# Substitutions in a nanobody designed against the toxin RelE

The target was the addiction module toxin RelE from Candidatus Woykebacteria.

Target sequence: MKIFVDSRIESFLDKLTSVEKARLRRYRKLLEEYGLFLPEPYLKKLGKDLWELRPGNVRILFTGKKDKIIFAHAFY

Starting nanobody, numbered sequentially along the chain: QVQLQESGGGLVQAGSSLRLACAATGSIFKIDIMGWYRQAPGKQRGMVAIILTNGRAKYADSVKGRFTISRDNAKNTVYLQMNSLKPEDTATYYCHALILFDPNNPDDYGLYWGQGTQVTVSS

The structures and binding effects described here, however plausible, were computed rather than measured.

## Round 1: Y109->R

Judged against the starting design, the Y109->R variant's predicted hold on the target was firmer. Y109, in the binder's CDR3, had rested against target R26 and L30. Arginine instead hydrogen-bonded to target Y27 and Y42 and lay against the latter. Elsewhere, binder D32 gained a hydrogen bond and packing with target Y42, and binder D107 a salt bridge with target R26, while binder I33, L100 and F101 lost contact with target F37, Y42 and P41, respectively. The new polar interactions may have outweighed the lost packing. The variant became the running best.

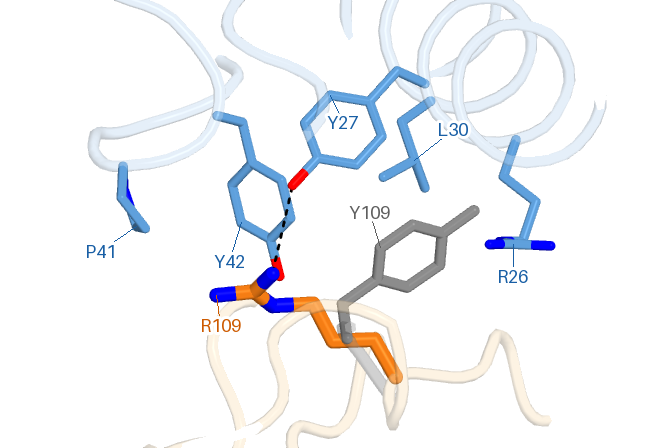
Y109->R near target R26, Y27, L30, P41 and Y42, with the old side chain gray, the new one orange and target residues blue. Dashes in these pictures mark polar contacts in a single prediction; only those that persist from model to model count as bonds in the text.

## Round 2: H96->P

Predicted engagement of the target by the H96->P variant waned sharply. Binder H96, in CDR3, had both touched and hydrogen-bonded to target Y34, whereas the variant could not be placed reliably on the target. Proline cannot supply that side-chain bond and also constrains the backbone, either of which could account for the loss. Histidine was retained.

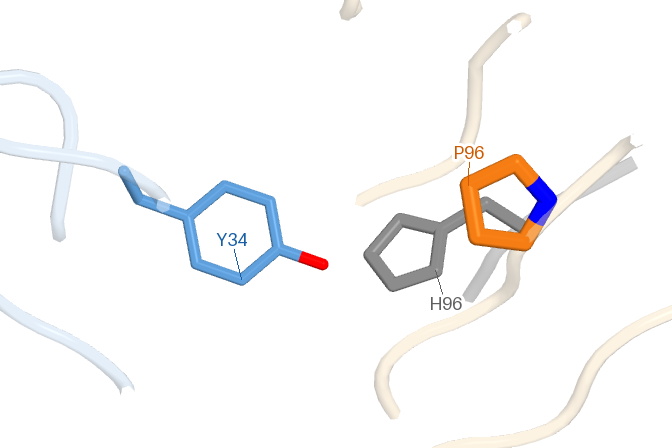
H96->P beside target Y34.

## Round 3: L52->F

With L52->F in place, modelled binding fell steeply. Binder L52, in CDR2, had sat against target loop residues F37 and P39, and no dependable bound arrangement emerged with phenylalanine. Both side chains are hydrophobic, so the size or shape of the ring was the likelier problem. The substitution was discarded.

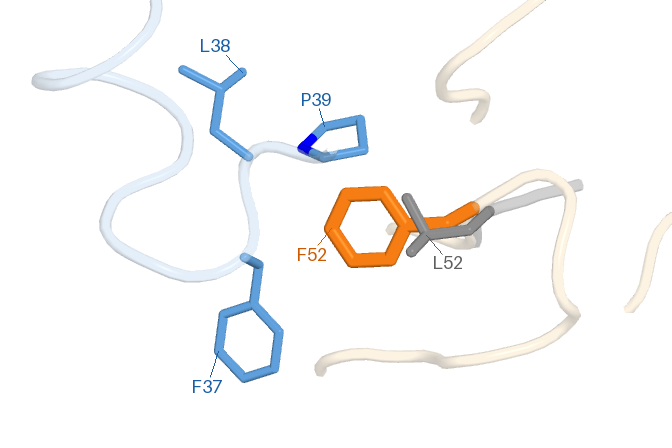
L52->F with target F37, L38 and P39.

## Round 4: H96->F

The H96->F substitution greatly worsened predicted affinity. The variant had no trustworthy binding geometry to compare with histidine's contact with target Y34. Phenylalanine preserves a flat ring but lacks hydrogen-bonding nitrogens, suggesting that aromatic character alone was insufficient. The running best was unchanged.

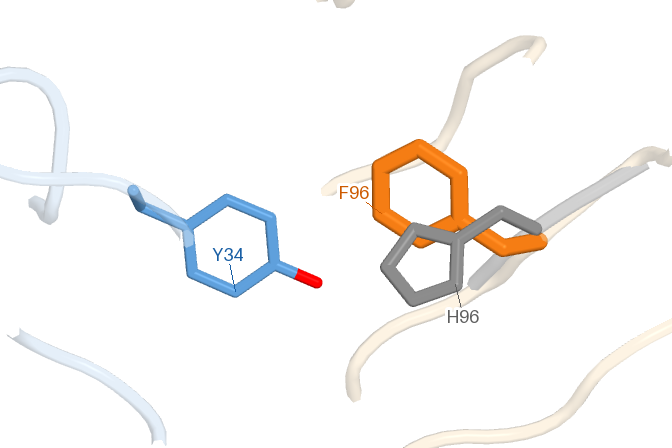
H96->F beside target Y34, with the variant laid onto the earlier design's pose.

## Round 5: L52->I

For L52->I, the computed effect on binding was negligible. Isoleucine met target F37 and P39 as leucine had, and binder I33 regained contact with target F37. Together with the phenylalanine result, this suggested a site suited to a medium-sized aliphatic side chain, with some freedom in its branching. Leucine stayed.

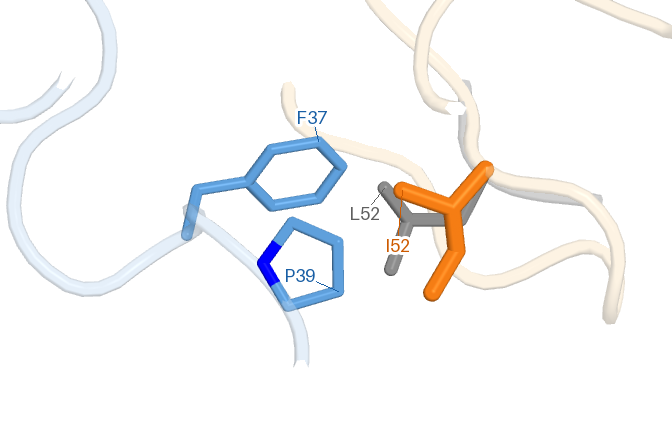
L52->I with target F37 and P39.

## Round 6: D107->E

Against the running best, the D107->E variant's predicted hold was neither firmer nor looser. Binder D107, in CDR3, had lain against target R23 and R26 and formed salt bridges with both. Glutamate kept the bridges without the close packing, so the negative charge appeared to matter more than side-chain length. Aspartate was kept.

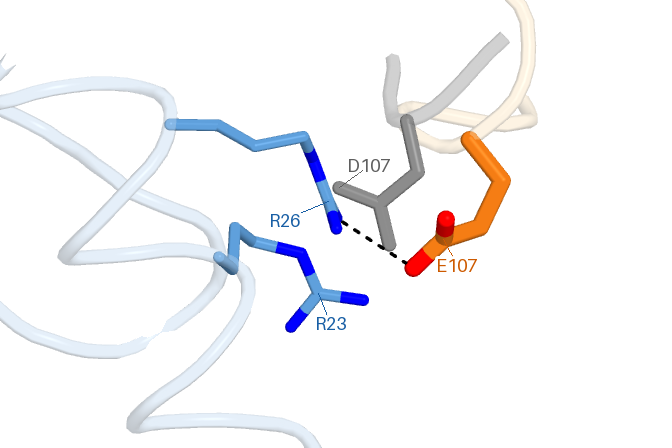
D107->E with target R23 and R26.

## Round 7: D32->L

Modelled engagement of the target by the D32->L variant intensified. Binder D32, in CDR1, had touched and hydrogen-bonded to target Y42. Leucine gave up the bond but rested against both target P39 and Y42, whose rings plausibly suited a nonpolar neighbor better than a carboxylate, which is costly to remove from water. Binder L98 also shifted from target L30 to Y34. The gain came although binder D107 lost its salt bridge to target R26 and binder R109 its hydrogen bond to target Y27. The running best now carried D32->L/Y109->R.

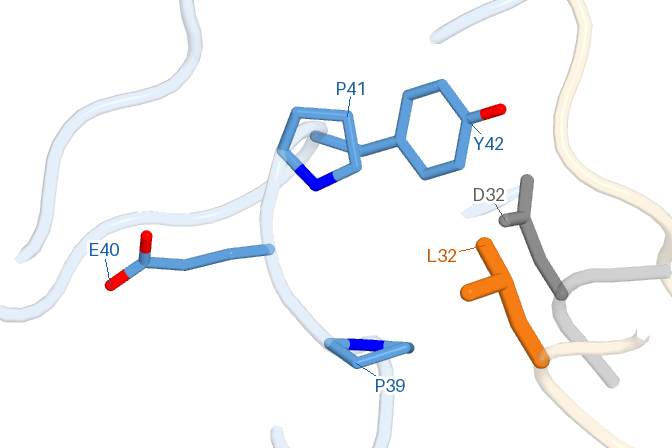
D32->L with target P39, E40, P41 and Y42.

## Round 8: L98->A

With L98->A in place, predicted binding dropped sharply. Binder L98, in CDR3, had pressed against target Y34, and the alanine variant yielded no reliable complex. A lone methyl group probably could not fill the space beside the tyrosine ring. Leucine was retained.

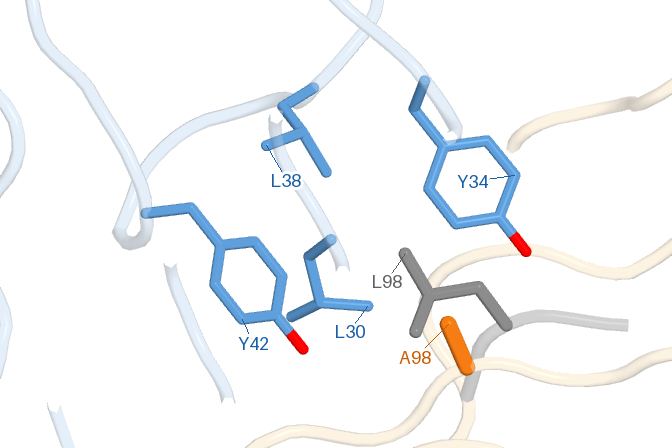
L98->A among target L30, Y34, L38 and Y42.

## Round 9: L100->Y

After L100->Y, computed affinity for the target worsened. In the running best, CDR3 residue L100 touched target P41, but tyrosine made no consistent contact with the target. The larger, more polar side chain may have been unable to settle against the proline. It was not carried forward.

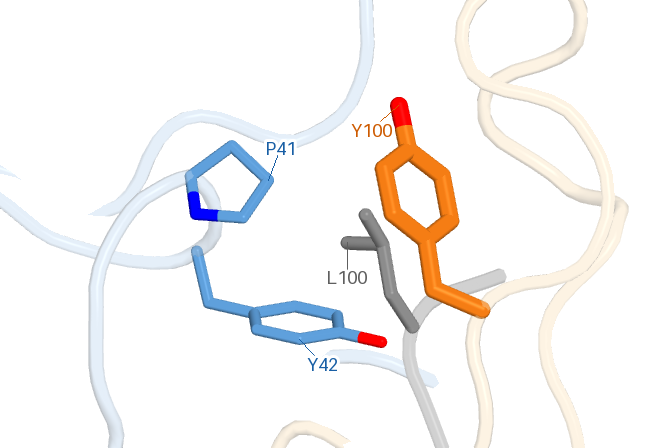
L100->Y near target P41 and Y42.

## Round 10: H96->D

H96->D was predicted to be strongly unfavorable. Where histidine had engaged target Y34, aspartate left the binding mode unresolved. Aspartate can accept hydrogen bonds, but it has no ring and may have brought negative charge near target E33. With proline and phenylalanine also faring poorly, the position seemed to need histidine's combination of ring and polarity, and H96 stayed.

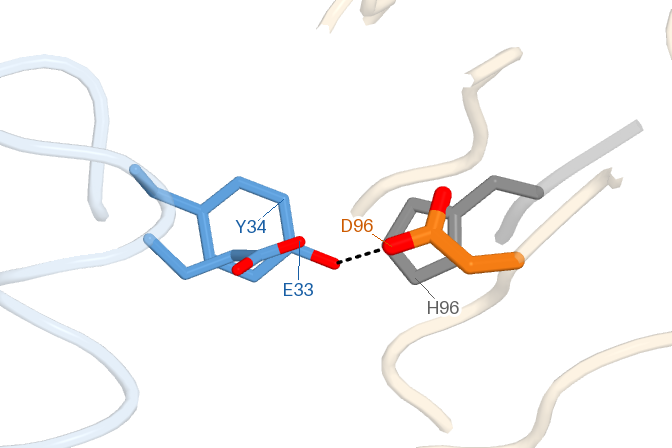
H96->D near target E33 and Y34.

## Round 11: I51->V

The I51->V variant's modelled hold on the target was about as firm as that of the running best. Binder I51, in CDR2, only grazed target F37, and valine did the same. Trimming a peripheral side chain while keeping its branched, nonpolar character apparently cost little. The substitution was not adopted.

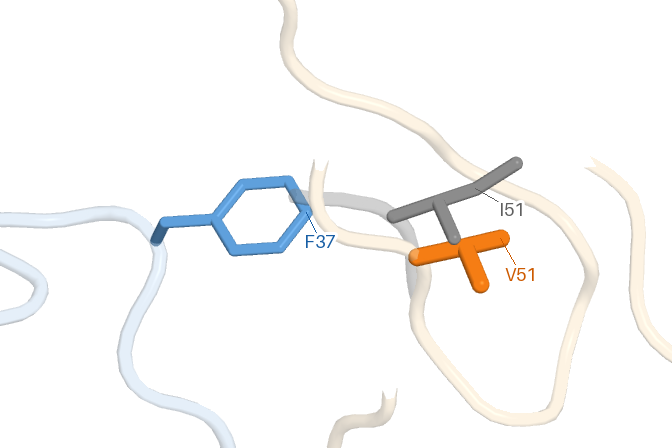
I51->V near target F37.

## Round 12: L98->Y

Predicted engagement by the L98->Y variant weakened greatly. Leucine had contacted target Y34, whereas the tyrosine variant had no well-defined position on the target. Since alanine had also been poorly tolerated, a snug site seemed likely, underfilled by one replacement and crowded by the other. L98 remained.

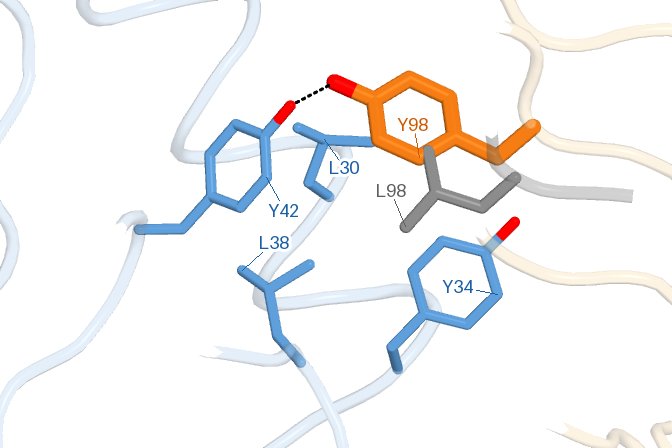
L98->Y among target L30, Y34, L38 and Y42.

## Round 13: I51->F

With I51->F in place, computed binding fell far below that of the running best. Isoleucine's marginal contact with target F37 gave way to no persistent contact, and neighboring binder I50 lost touch with target Y34. Because the smaller valine had been tolerated, the bulky ring may have distorted CDR2, though the contacts alone did not explain so large a loss. Isoleucine was kept.

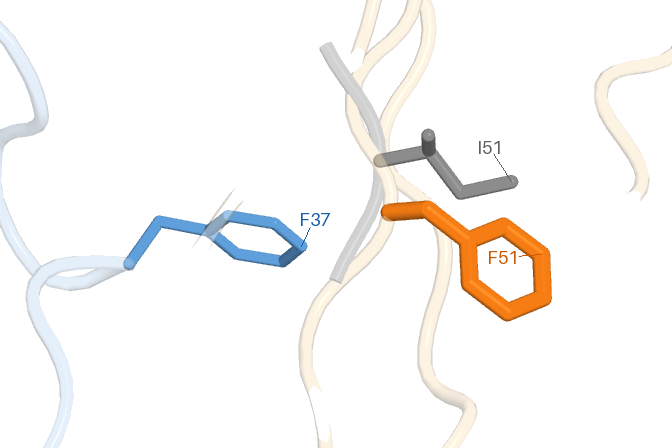
I51->F near target F37.

## Round 14: K58->N

The K58->N substitution improved predicted affinity. At this CDR2 position, lysine and asparagine both lay against target F37, and binder I50 lost its contact with target Y34, so the contacts did not explain the gain. A shorter, uncharged side chain may simply have fitted better there. The running best became D32->L/K58->N/Y109->R.

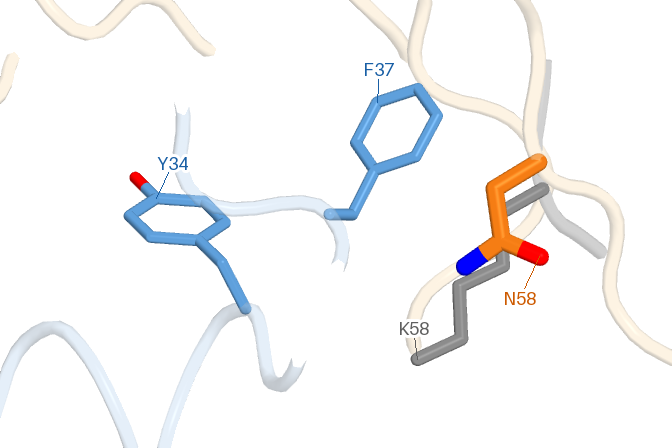
K58->N with target Y34 and F37.

## Round 15: D107->I

The modelled effect of D107->I on binding was highly unfavorable. Binder D107 had formed a salt bridge with target R23, which isoleucine replaced with nonpolar contact against target R23 and Y27. Given that glutamate had been tolerated, loss of the negative charge was the probable cause. Aspartate was retained.

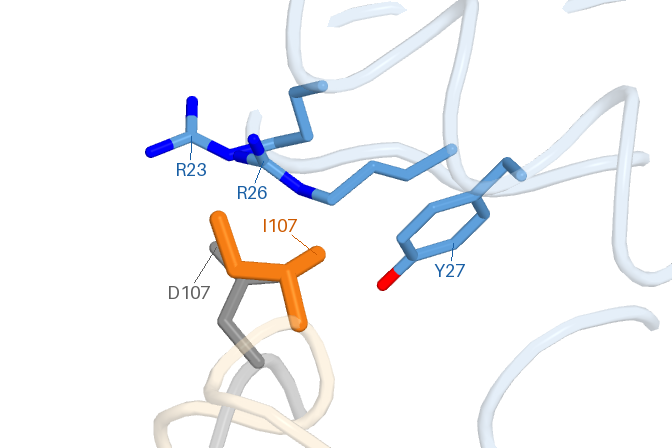
D107->I with target R23, R26 and Y27.

## Round 16: L98->V

Judged against the running best, the L98->V variant's predicted hold was far looser. Leucine had reached target Y34, but no credible bound structure was obtained with valine. Although also aliphatic, valine is shorter and branches closer to the backbone. Alongside alanine and tyrosine, it pointed to a need for leucine's particular length and shape, and L98 stayed.

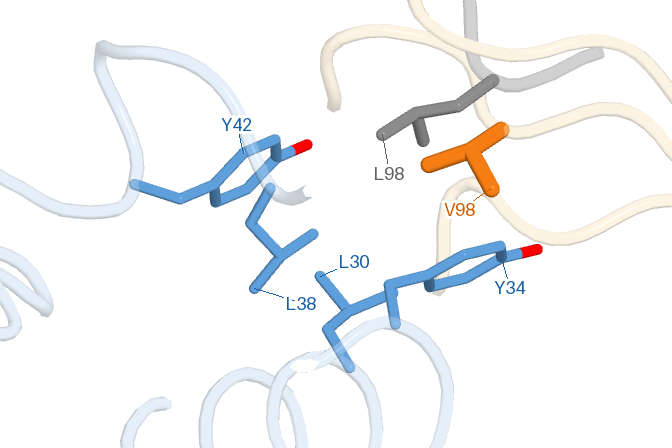
L98->V among target L30, Y34, L38 and Y42.

## Round 17: I33->K

Computed engagement of the target by the I33->K variant declined steeply. Binder I33, in CDR1, had nestled against target Y34 and P39, and the lysine variant's placement was uncertain. Burying a flexible, charged side chain against these rings would probably be costly. The substitution was dropped.

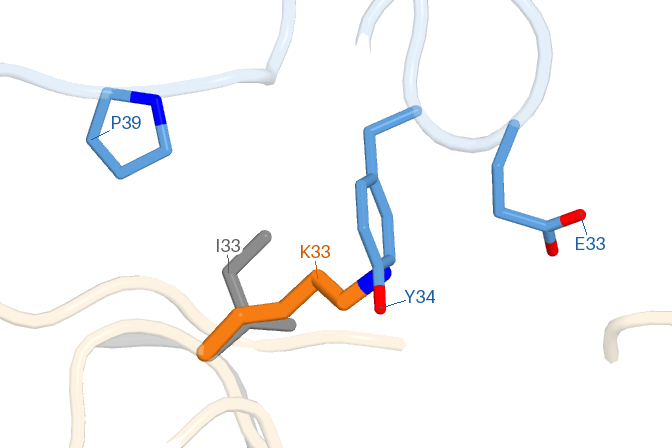
I33->K near target E33, Y34 and P39, with the variant laid onto the earlier design's pose.

## Round 18: L111->G

With L111->G in place, predicted binding fell sharply. Binder L111, in CDR3, had leaned on target Y34, whereas glycine made no lasting target contact. A new backbone hydrogen bond between binder D108 and target R26 did not compensate. Removing the side chain likely uncovered part of the tyrosine and may have loosened the loop. Leucine was kept.

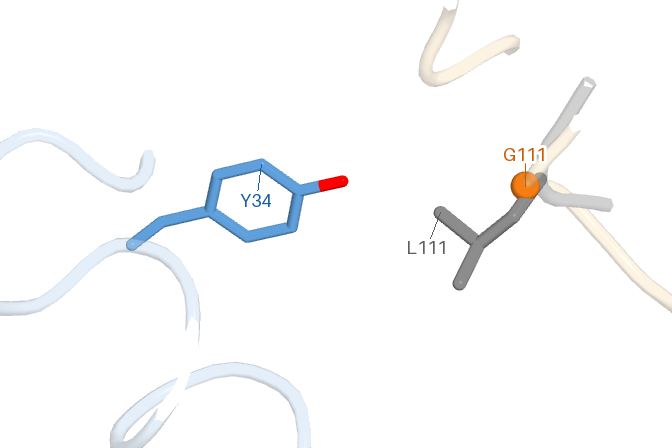
L111->G beside target Y34.

## Round 19: R109->Y

After R109->Y, predicted affinity for the target improved. Binder R109 had touched target Y27 and Y42 but sat close to the like charge of target R26. Tyrosine removed that pairing and settled against target L30 and Y42. This reversed round 1, but in a different background: arginine no longer made the hydrogen bonds that had accompanied its earlier advantage. The preferred residue therefore seemed to depend on the surrounding interface. The variant became the running best.

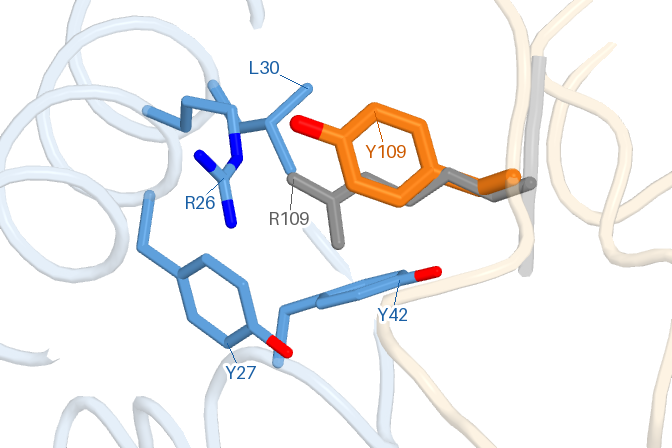
R109->Y with target R26, Y27, L30 and Y42.

## The D32->L/K58->N design

The best design overall differed from the start only by D32->L/K58->N. It was predicted to bind far better, and its interface was modelled with confidence.

Final sequence: QVQLQESGGGLVQAGSSLRLACAATGSIFKILIMGWYRQAPGKQRGMVAIILTNGRANYADSVKGRFTISRDNAKNTVYLQMNSLKPEDTATYYCHALILFDPNNPDDYGLYWGQGTQVTVSS

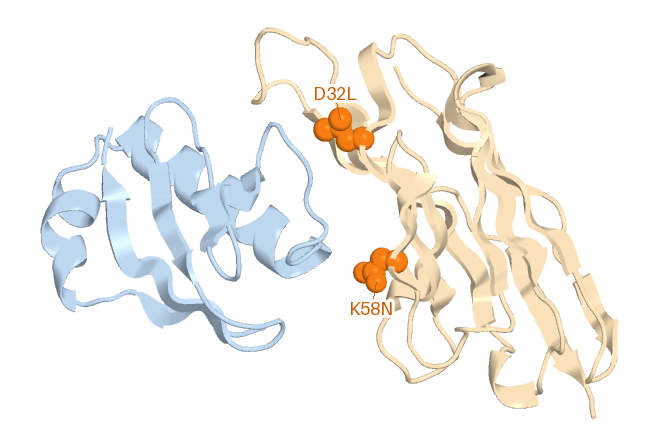
The whole final complex, with the target pale blue, the binder pale orange and the side chains changed by D32->L/K58->N as orange spheres.

## What the predictions favored

The predictions favored a closely fitted, largely nonpolar surface around target Y34 and the loop bearing F37, P39 and Y42. Target Y34 was best served by a hydrogen-bonding histidine at binder position 96, with aliphatic support from binder I33, L98 and L111. Along the target loop, the preferences were leucine or isoleucine at binder position 52, leucine over aspartate at 32, and asparagine over lysine at 58. Binder I50 and R56 also met target F37, and framework Y37 hydrogen-bonded to target E33, but these positions were not varied.

Opposite target R23, the predictions favored an acidic residue at binder position 107. At binder position 109, tyrosine was preferred once L32 and N58 were present, although arginine had been better in the starting background.

The binder changes to avoid, according to the predictions, were aromatic bulk at 51, 52, 98 or 100, shortened side chains at 98 or 111, lysine at 33, loss of the charge at 107, and proline, phenylalanine or aspartate in place of H96.